Engineer: What surface does this antibody Fv cover on its target, a YjdM C-terminal domain-containing protein?

The target sequence is: MSDDIVRDSNGAALADGDSVTVIKDLKVKGTSETIKRGTLVKGIRLTGKPGEVECNTRQVKGLVLKTEFLKKA

The starting Fv is: VH: EVQLVQSGAEVKKPGSSVKVSCKASGGTFNSYAFSWVRQAPGQGLEWMGVILPQVGSTNYAQKFQGRVTITADESTSTAYMELSSLRSEDTAVYYCARELLGERHFDSWGQGTLVTVSS VL: NFMLTQPHSVSESPGKTVTISCTRSSGSITKSQVQWYQQRPGSAPTTVIYENNKRPSGVPDRFSGSIDSSSNSASLTISGLKTEDEADYYCQSYDSSLYTSVFGGGTKLTVL

Predicted complex (target, then binder):
Amino acid sequence: MSDDIVRDSNGAALADGDSVTVIKDLKVKGTSETIKRGTLVKGIRLTGKPGEVECNTRQVKGLVLKTEFLKKA
Amino acid sequence: EVQLVQSGAEVKKPGSSVKVSCKASGGTFNSYAFSWVRQAPGQGLEWMGVILPQVGSTNYAQKFQGRVTITADESTSTAYMELSSLRSEDTAVYYCARELLGERHFDSWGQGTLVTVSS
Amino acid sequence: NFMLTQPHSVSESPGKTVTISCTRSSGSITKSQVQWYQQRPGSAPTTVIYENNKRPSGVPDRFSGSIDSSSNSASLTISGLKTEDEADYYCQSYDSSLYTSVFGGGTKLTVL
């Protein structure tokens, strides 16, 4: 069954290239950076695993974010 | 400057396993995905699989599913590829290559590790 | 899943232009970005084109990439050929349905 759709915190389907907003402040492990609530993240990439996406932000490059903290823009 | 330095050449017997290492220097290890790509003598590049060390996620090419295990150790900035049940057709140069998470191109390659499988 | 098909070999004279094709077997070529790698004998590959048409720093602008959706293919074009361009060239793209990378079969470029 191919029903492993990656979904945002509201159940909306996510795909490669989508934009999302972060729904709460997220501290980036191993850095002093925090991705603030409301930050727009463009160009996400799916990893093939549920609940995660790859992305880059202006503050921090090379992140994996949990989709429970994301809302499709 | 980023470097990916791989472990040395190996000679293996059929049925055994090999584990190749790839030590990354430069850049933030957890910001990258590490792929393994092999090349049999006179042949093209063949992608084997990837690890995202930040979360431990892996994906493998179907051909290698069940025989390949890719791991990473953040504390040593090292990715590993283990291939089991070796056969003569597994003789190849094994490359590690990295890509920034969120992008889908290899920006650095290791020097390659020759693995020879012979009886 | 899909395959990327390249001509086995191409040749052209110094100073001329060569184009190496990379045809996707199923699904649209535009679904994922295409990369091109150069590999000289005995060496690891290096990137010459990424994200369809971008060059890494240090890659001469005589290397260019393009996409043709009507033929479902990508192309690497090398103008002003130099003998140092003699190498194997691989296209690569991402399979977003399997979350895997796919390489073309490679093209041997001979500069005569």

Analyst: It covers short strands carrying Glu52, Glu54 and Val64, along with the loops around Arg45 and Lys61. The VH CDRs make most of the contacts. Numbering is sequential along each chain, and antibody residues are marked VH or VL. All structures and outcomes here are computed, with no experimental confirmation.

Engineer: In trial 1, how does VH S31Y/G102Y affect the favourability of binding?

Analyst: It is predicted to fall sharply. Originally, VH Ser31 in CDR-H1 hydrogen-bonds to the backbone of target Lys61, and the backbone of VH Gly102 in CDR-H3 bonds to target Glu54. With both enlarged, no reliable pose emerges, and neither mutation can be singled out.

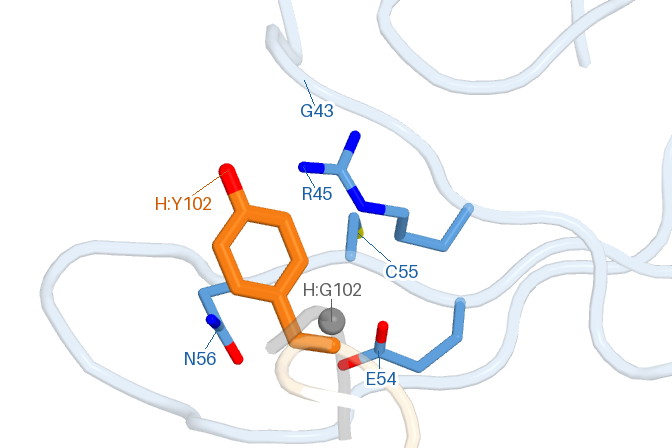
VH G102Y near target Arg45, Glu54 and Asn56, with the old side chain gray, the new one orange and target residues blue. In every panel, a dashed line is a polar contact in that particular model; the text follows the consensus of the predictions, so the two can differ.

Engineer: Is binding stronger or weaker with VH L100Q?

Analyst: Weaker, by prediction. VH Leu100 in CDR-H3 rests against target Lys61 and Gly62, whereas glutamine keeps only Lys61. The lost nonpolar packing may outweigh the bonds VH Glu103 gains to target Arg45 and Lys61.

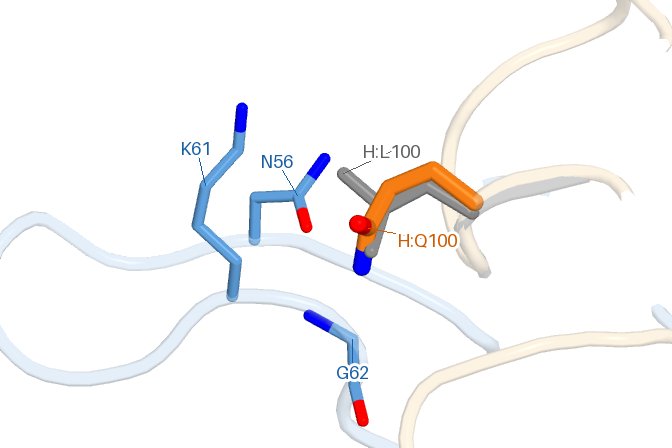
VH L100Q beside target Asn56, Lys61 and Gly62.

Engineer: Which way does VH G102Y alone shift affinity?

Analyst: Predicted affinity drops steeply. The Fv cannot be placed with confidence, so no new contacts explain why. Perhaps this design cannot accommodate a ring where glycine bonded to target Glu54. The starting design remains the running best.

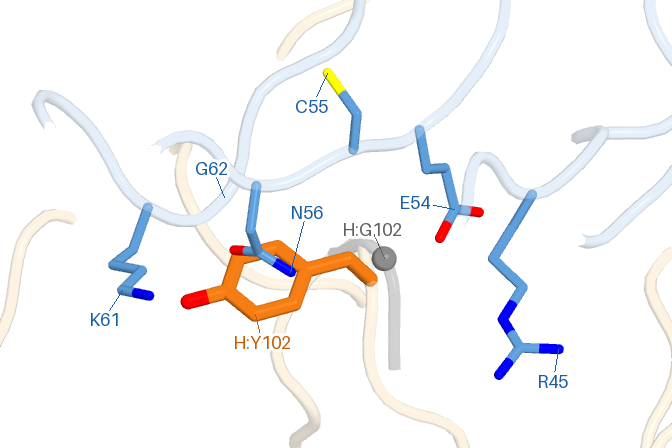
VH G102Y laid onto the earlier pose, near target Arg45, Glu54 and Asn56.

Engineer: What does VH L52R/L100Q do to the strength of the complex?

Analyst: It strengthens the modelled complex and becomes the running best. VH Leu52 in CDR-H2 lay against target Thr47 and Glu54. Arginine keeps that packing and adds salt bridges to target Glu52 and Glu54, while VH Gln100 again touches Lys61 of the target. Since VH L100Q alone hurt, the gain probably comes from matching a positive charge to this acidic patch.

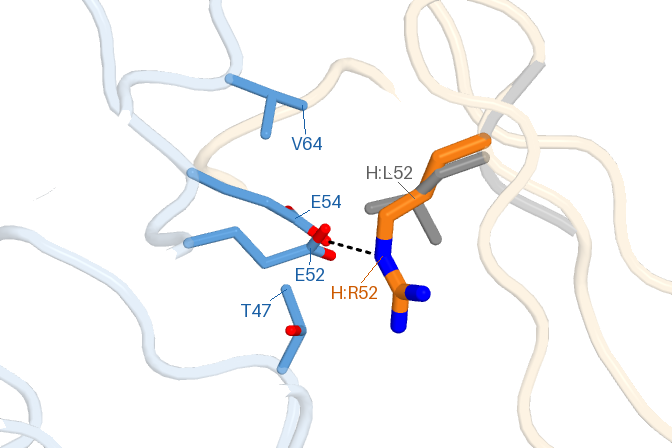
VH L52R with target Thr47, Glu52, Glu54 and Val64.

Engineer: How does the favourability of binding respond to VH R52H/R104W in trial 5?

Analyst: It goes far down in the prediction. The mutations remove the salt-bridging VH Arg52 and also VH Arg104 in CDR-H3, which bonded to the backbone of target Leu46. Neither ring offers arginine's flexible reach or dependable charge, but there is no trustworthy pose, and the blame cannot be divided.

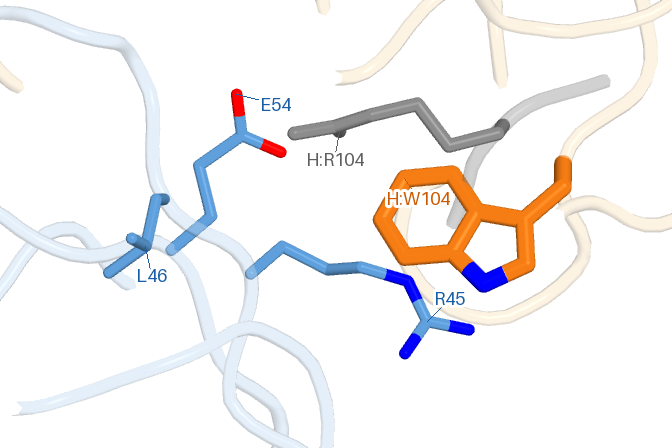
VH R104W laid onto the earlier pose, beside target Arg45, Leu46 and Glu54.

Engineer: Stronger or weaker for VH N30Q/VL Y99F?

Analyst: Binding is expected to be weaker. VH residue 30 in CDR-H1 only grazes the target before and after. VL residue 99 in CDR-L3 loses its hydroxyl but still covers target Leu46, Thr47 and Gly48. These contacts don't explain the decline.

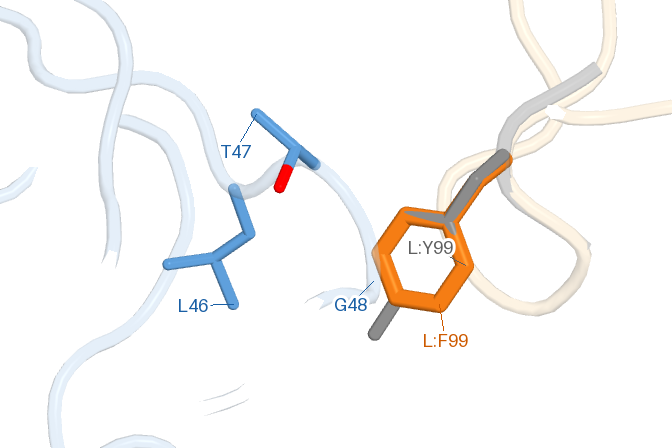
VL Y99F with target Leu46, Thr47 and Gly48.

Engineer: In which direction does VH E103Q move affinity?

Analyst: Neither; predicted affinity is about unchanged. This CDR-H3 residue only brushes the target near Glu54 and Asn56 in either form, so its charge seems to matter little. VH Gln100 loses its packing against target Lys61, and the mutation is not kept.

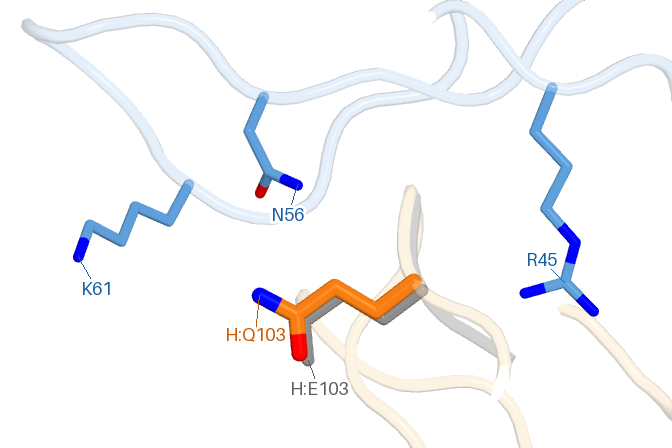
VH E103Q near target Arg45, Asn56 and Lys61.

Engineer: What does VH Q100Y/L101Y do to the complex?

Analyst: It is predicted to weaken it greatly. VH Gln100 leaned on target Lys61, and VH Leu101 on target Glu54, Gly62 and Val64. Adjacent tyrosines may crowd this part of CDR-H3, though no dependable pose is available to show it.

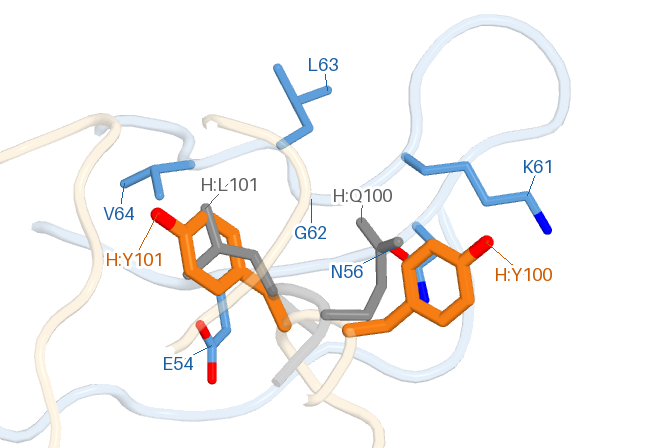
VH Q100Y/L101Y near target Glu54, Lys61, Gly62 and Val64.

Engineer: Does VH R104Q make binding more or less favourable?

Analyst: Less, as computed. Glutamine still lies against target Arg45 and removes a close pairing of positive charges, but it loses the hydrogen bond to the backbone of target Leu46. Arginine's reach to that backbone appears worth the repulsion.

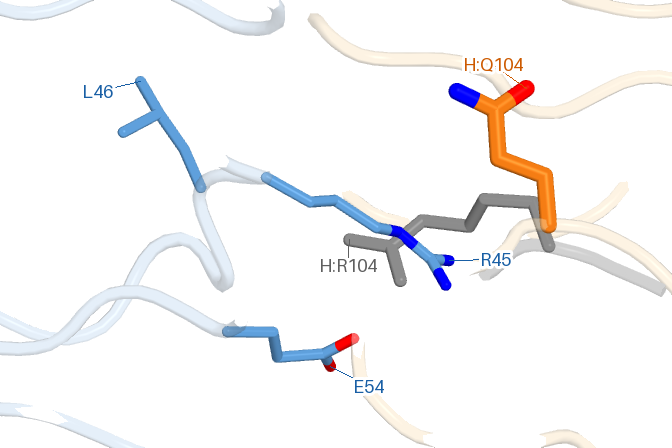
VH R104Q with target Arg45, Leu46 and Glu54.

Engineer: Trial 10 puts VH G102Y on the running best, VH L52R/L100Q. Stronger or weaker?

Analyst: Stronger in the prediction, and it is carried forward. Glycine offered just a backbone bond to target Glu54. Tyrosine keeps that, spreads over target Gly43 to Arg45 and Glu54 to Asn56, and adds hydrogen bonds with Gly43 and Arg45. VH Arg52 gives up target Glu54 but holds Glu52, while framework VH Glu74 gains a salt bridge to target Lys29. The same mutation was very harmful in the starting design, so its value depends on the surrounding residues.

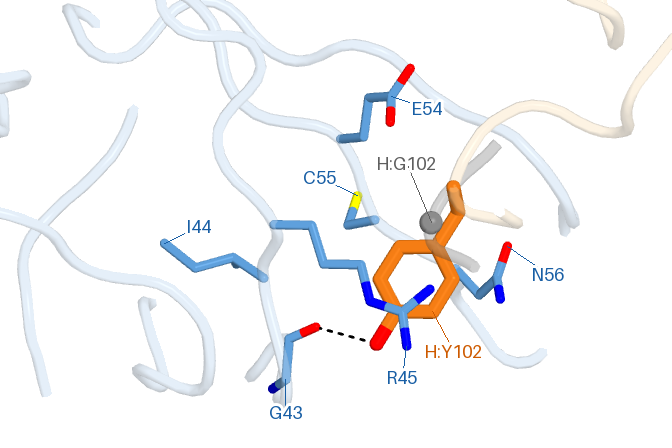
VH G102Y among target Gly43, Ile44, Arg45, Glu54, Cys55 and Asn56.

Engineer: Which way does the reversion VH R52L shift affinity?

Analyst: Far downward, by prediction, with no credible pose. Leucine cannot replace the salt bridge to target Glu52. This suggests that VH Tyr102 needs the arginine as an anchor, and that VH Gln100 is not enough to support it.

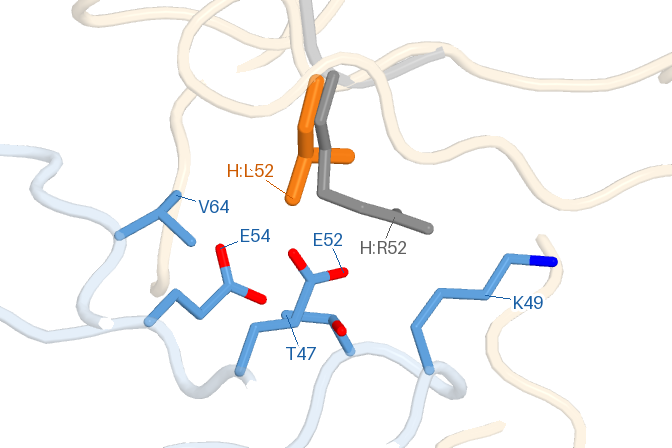
VH R52L near target Thr47, Glu52 and Glu54.

Engineer: What happens to the strength of the complex with VH L101F/Y102L?

Analyst: The modelled complex weakens. VH Phe101 adds target Glu54 and Leu63 to the leucine's contacts, but VH Leu102 covers less than tyrosine did and loses its hydrogen bonds. VH Arg52 also switches from target Glu52 to Glu54. Losing the tyrosine is a plausible cause, though this trial doesn't isolate it.

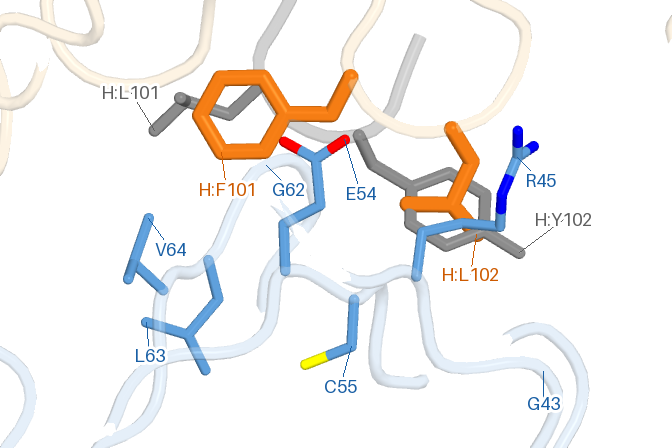
VH L101F/Y102L with target Arg45, Glu54, Cys55, Leu63 and Val64.

Engineer: How is the favourability of binding affected by VH R52I?

Analyst: It is computed to drop a long way. Isoleucine loses arginine's hold on target Thr47 and Glu52 and merely skims Glu54 and Val64. VH Asn59 also loses its bond to the backbone of target Thr47. A short, branched, uncharged side chain seems poorly suited to this patch.

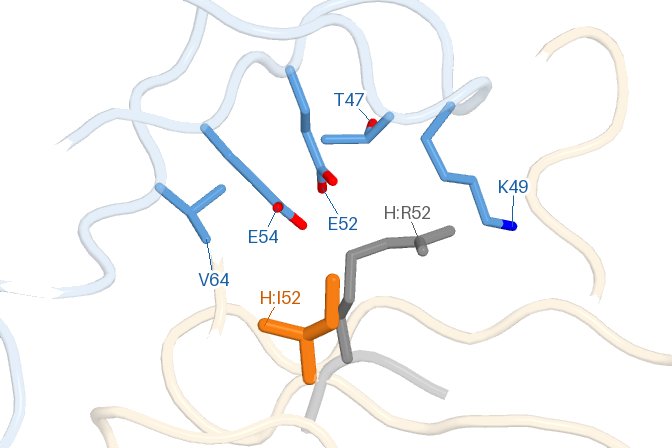
VH R52I beside target Thr47, Glu52, Glu54 and Val64.

Engineer: And VH R52T: stronger or weaker?

Analyst: Much weaker, the prediction says. Threonine scarcely reaches target Val64, and the pose moves. The salt bridges to target Glu52 and Lys29 disappear, and a new one from VL Glu51 to target Arg45 evidently doesn't compensate. Polarity without length or charge appears insufficient.

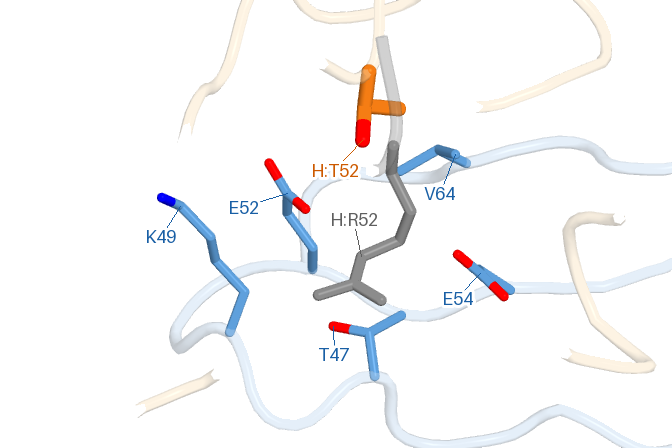
VH R52T near target Thr47, Glu52 and Val64.

Engineer: Where does VH S31Y alone take affinity?

Analyst: Upward, as predicted, so it is kept. In the running best, VH Ser31 hardly meets target Lys61 and Gly62. Tyrosine reaches target Thr31 and Val60, and neighbouring VH Asn30 now bonds to the backbone of target Lys29 and rests on Gly30. The ring probably fills unused space at the edge of the interface.

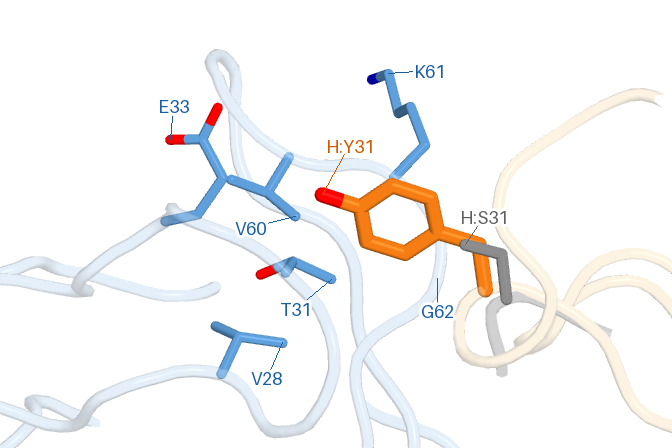
VH S31Y with target Thr31, Val60, Lys61 and Gly62.

Engineer: Which design is best overall?

Analyst: VH S31Y/L52R/L100Q/G102Y, with VL unchanged. Its interface is confidently modelled, and its predicted binding is far better than at the start.

Its sequence is: VH: EVQLVQSGAEVKKPGSSVKVSCKASGGTFNYYAFSWVRQAPGQGLEWMGVIRPQVGSTNYAQKFQGRVTITADESTSTAYMELSSLRSEDTAVYYCAREQLYERHFDSWGQGTLVTVSS VL: NFMLTQPHSVSESPGKTVTISCTRSSGSITKSQVQWYQQRPGSAPTTVIYENNKRPSGVPDRFSGSIDSSSNSASLTISGLKTEDEADYYCQSYDSSLYTSVFGGGTKLTVL

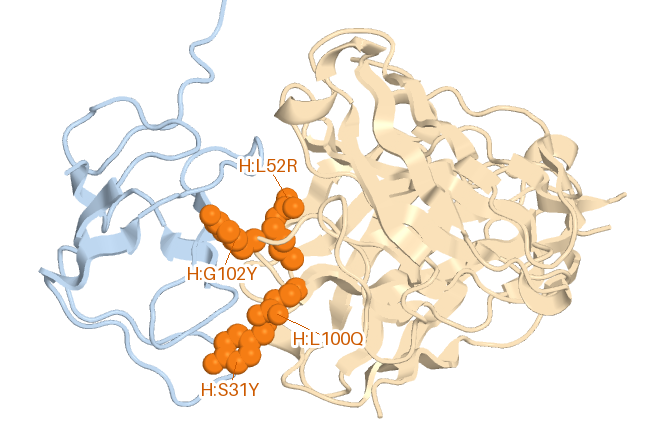
The whole final complex, with the target pale blue, the binder pale orange and side chains that differ from the start as orange spheres.

Engineer: So what does this target want from a binder?

Analyst: The predictions favor a long, positive side chain, VH Arg52, facing target Glu52. With that in place, they favor tyrosine at VH 102 across target Arg45 and Glu54, and tyrosine at VH 31 against target Thr31 and Val60. They also favor keeping VH Arg104 for its bond to the backbone of target Leu46.

VH Leu101 and VL Tyr99 supply packing, though neither is changed in isolation, and VH Gln54, Ser57, Thr58 and Asn59 supply hydrogen bonds. VH Gln100 is carried along with no demonstrated benefit of its own. The changes to avoid are shorter, uncharged residues at VH 52, glutamine at VH 104, paired tyrosines at VH 100 and 101, and VH Tyr102 without VH Arg52.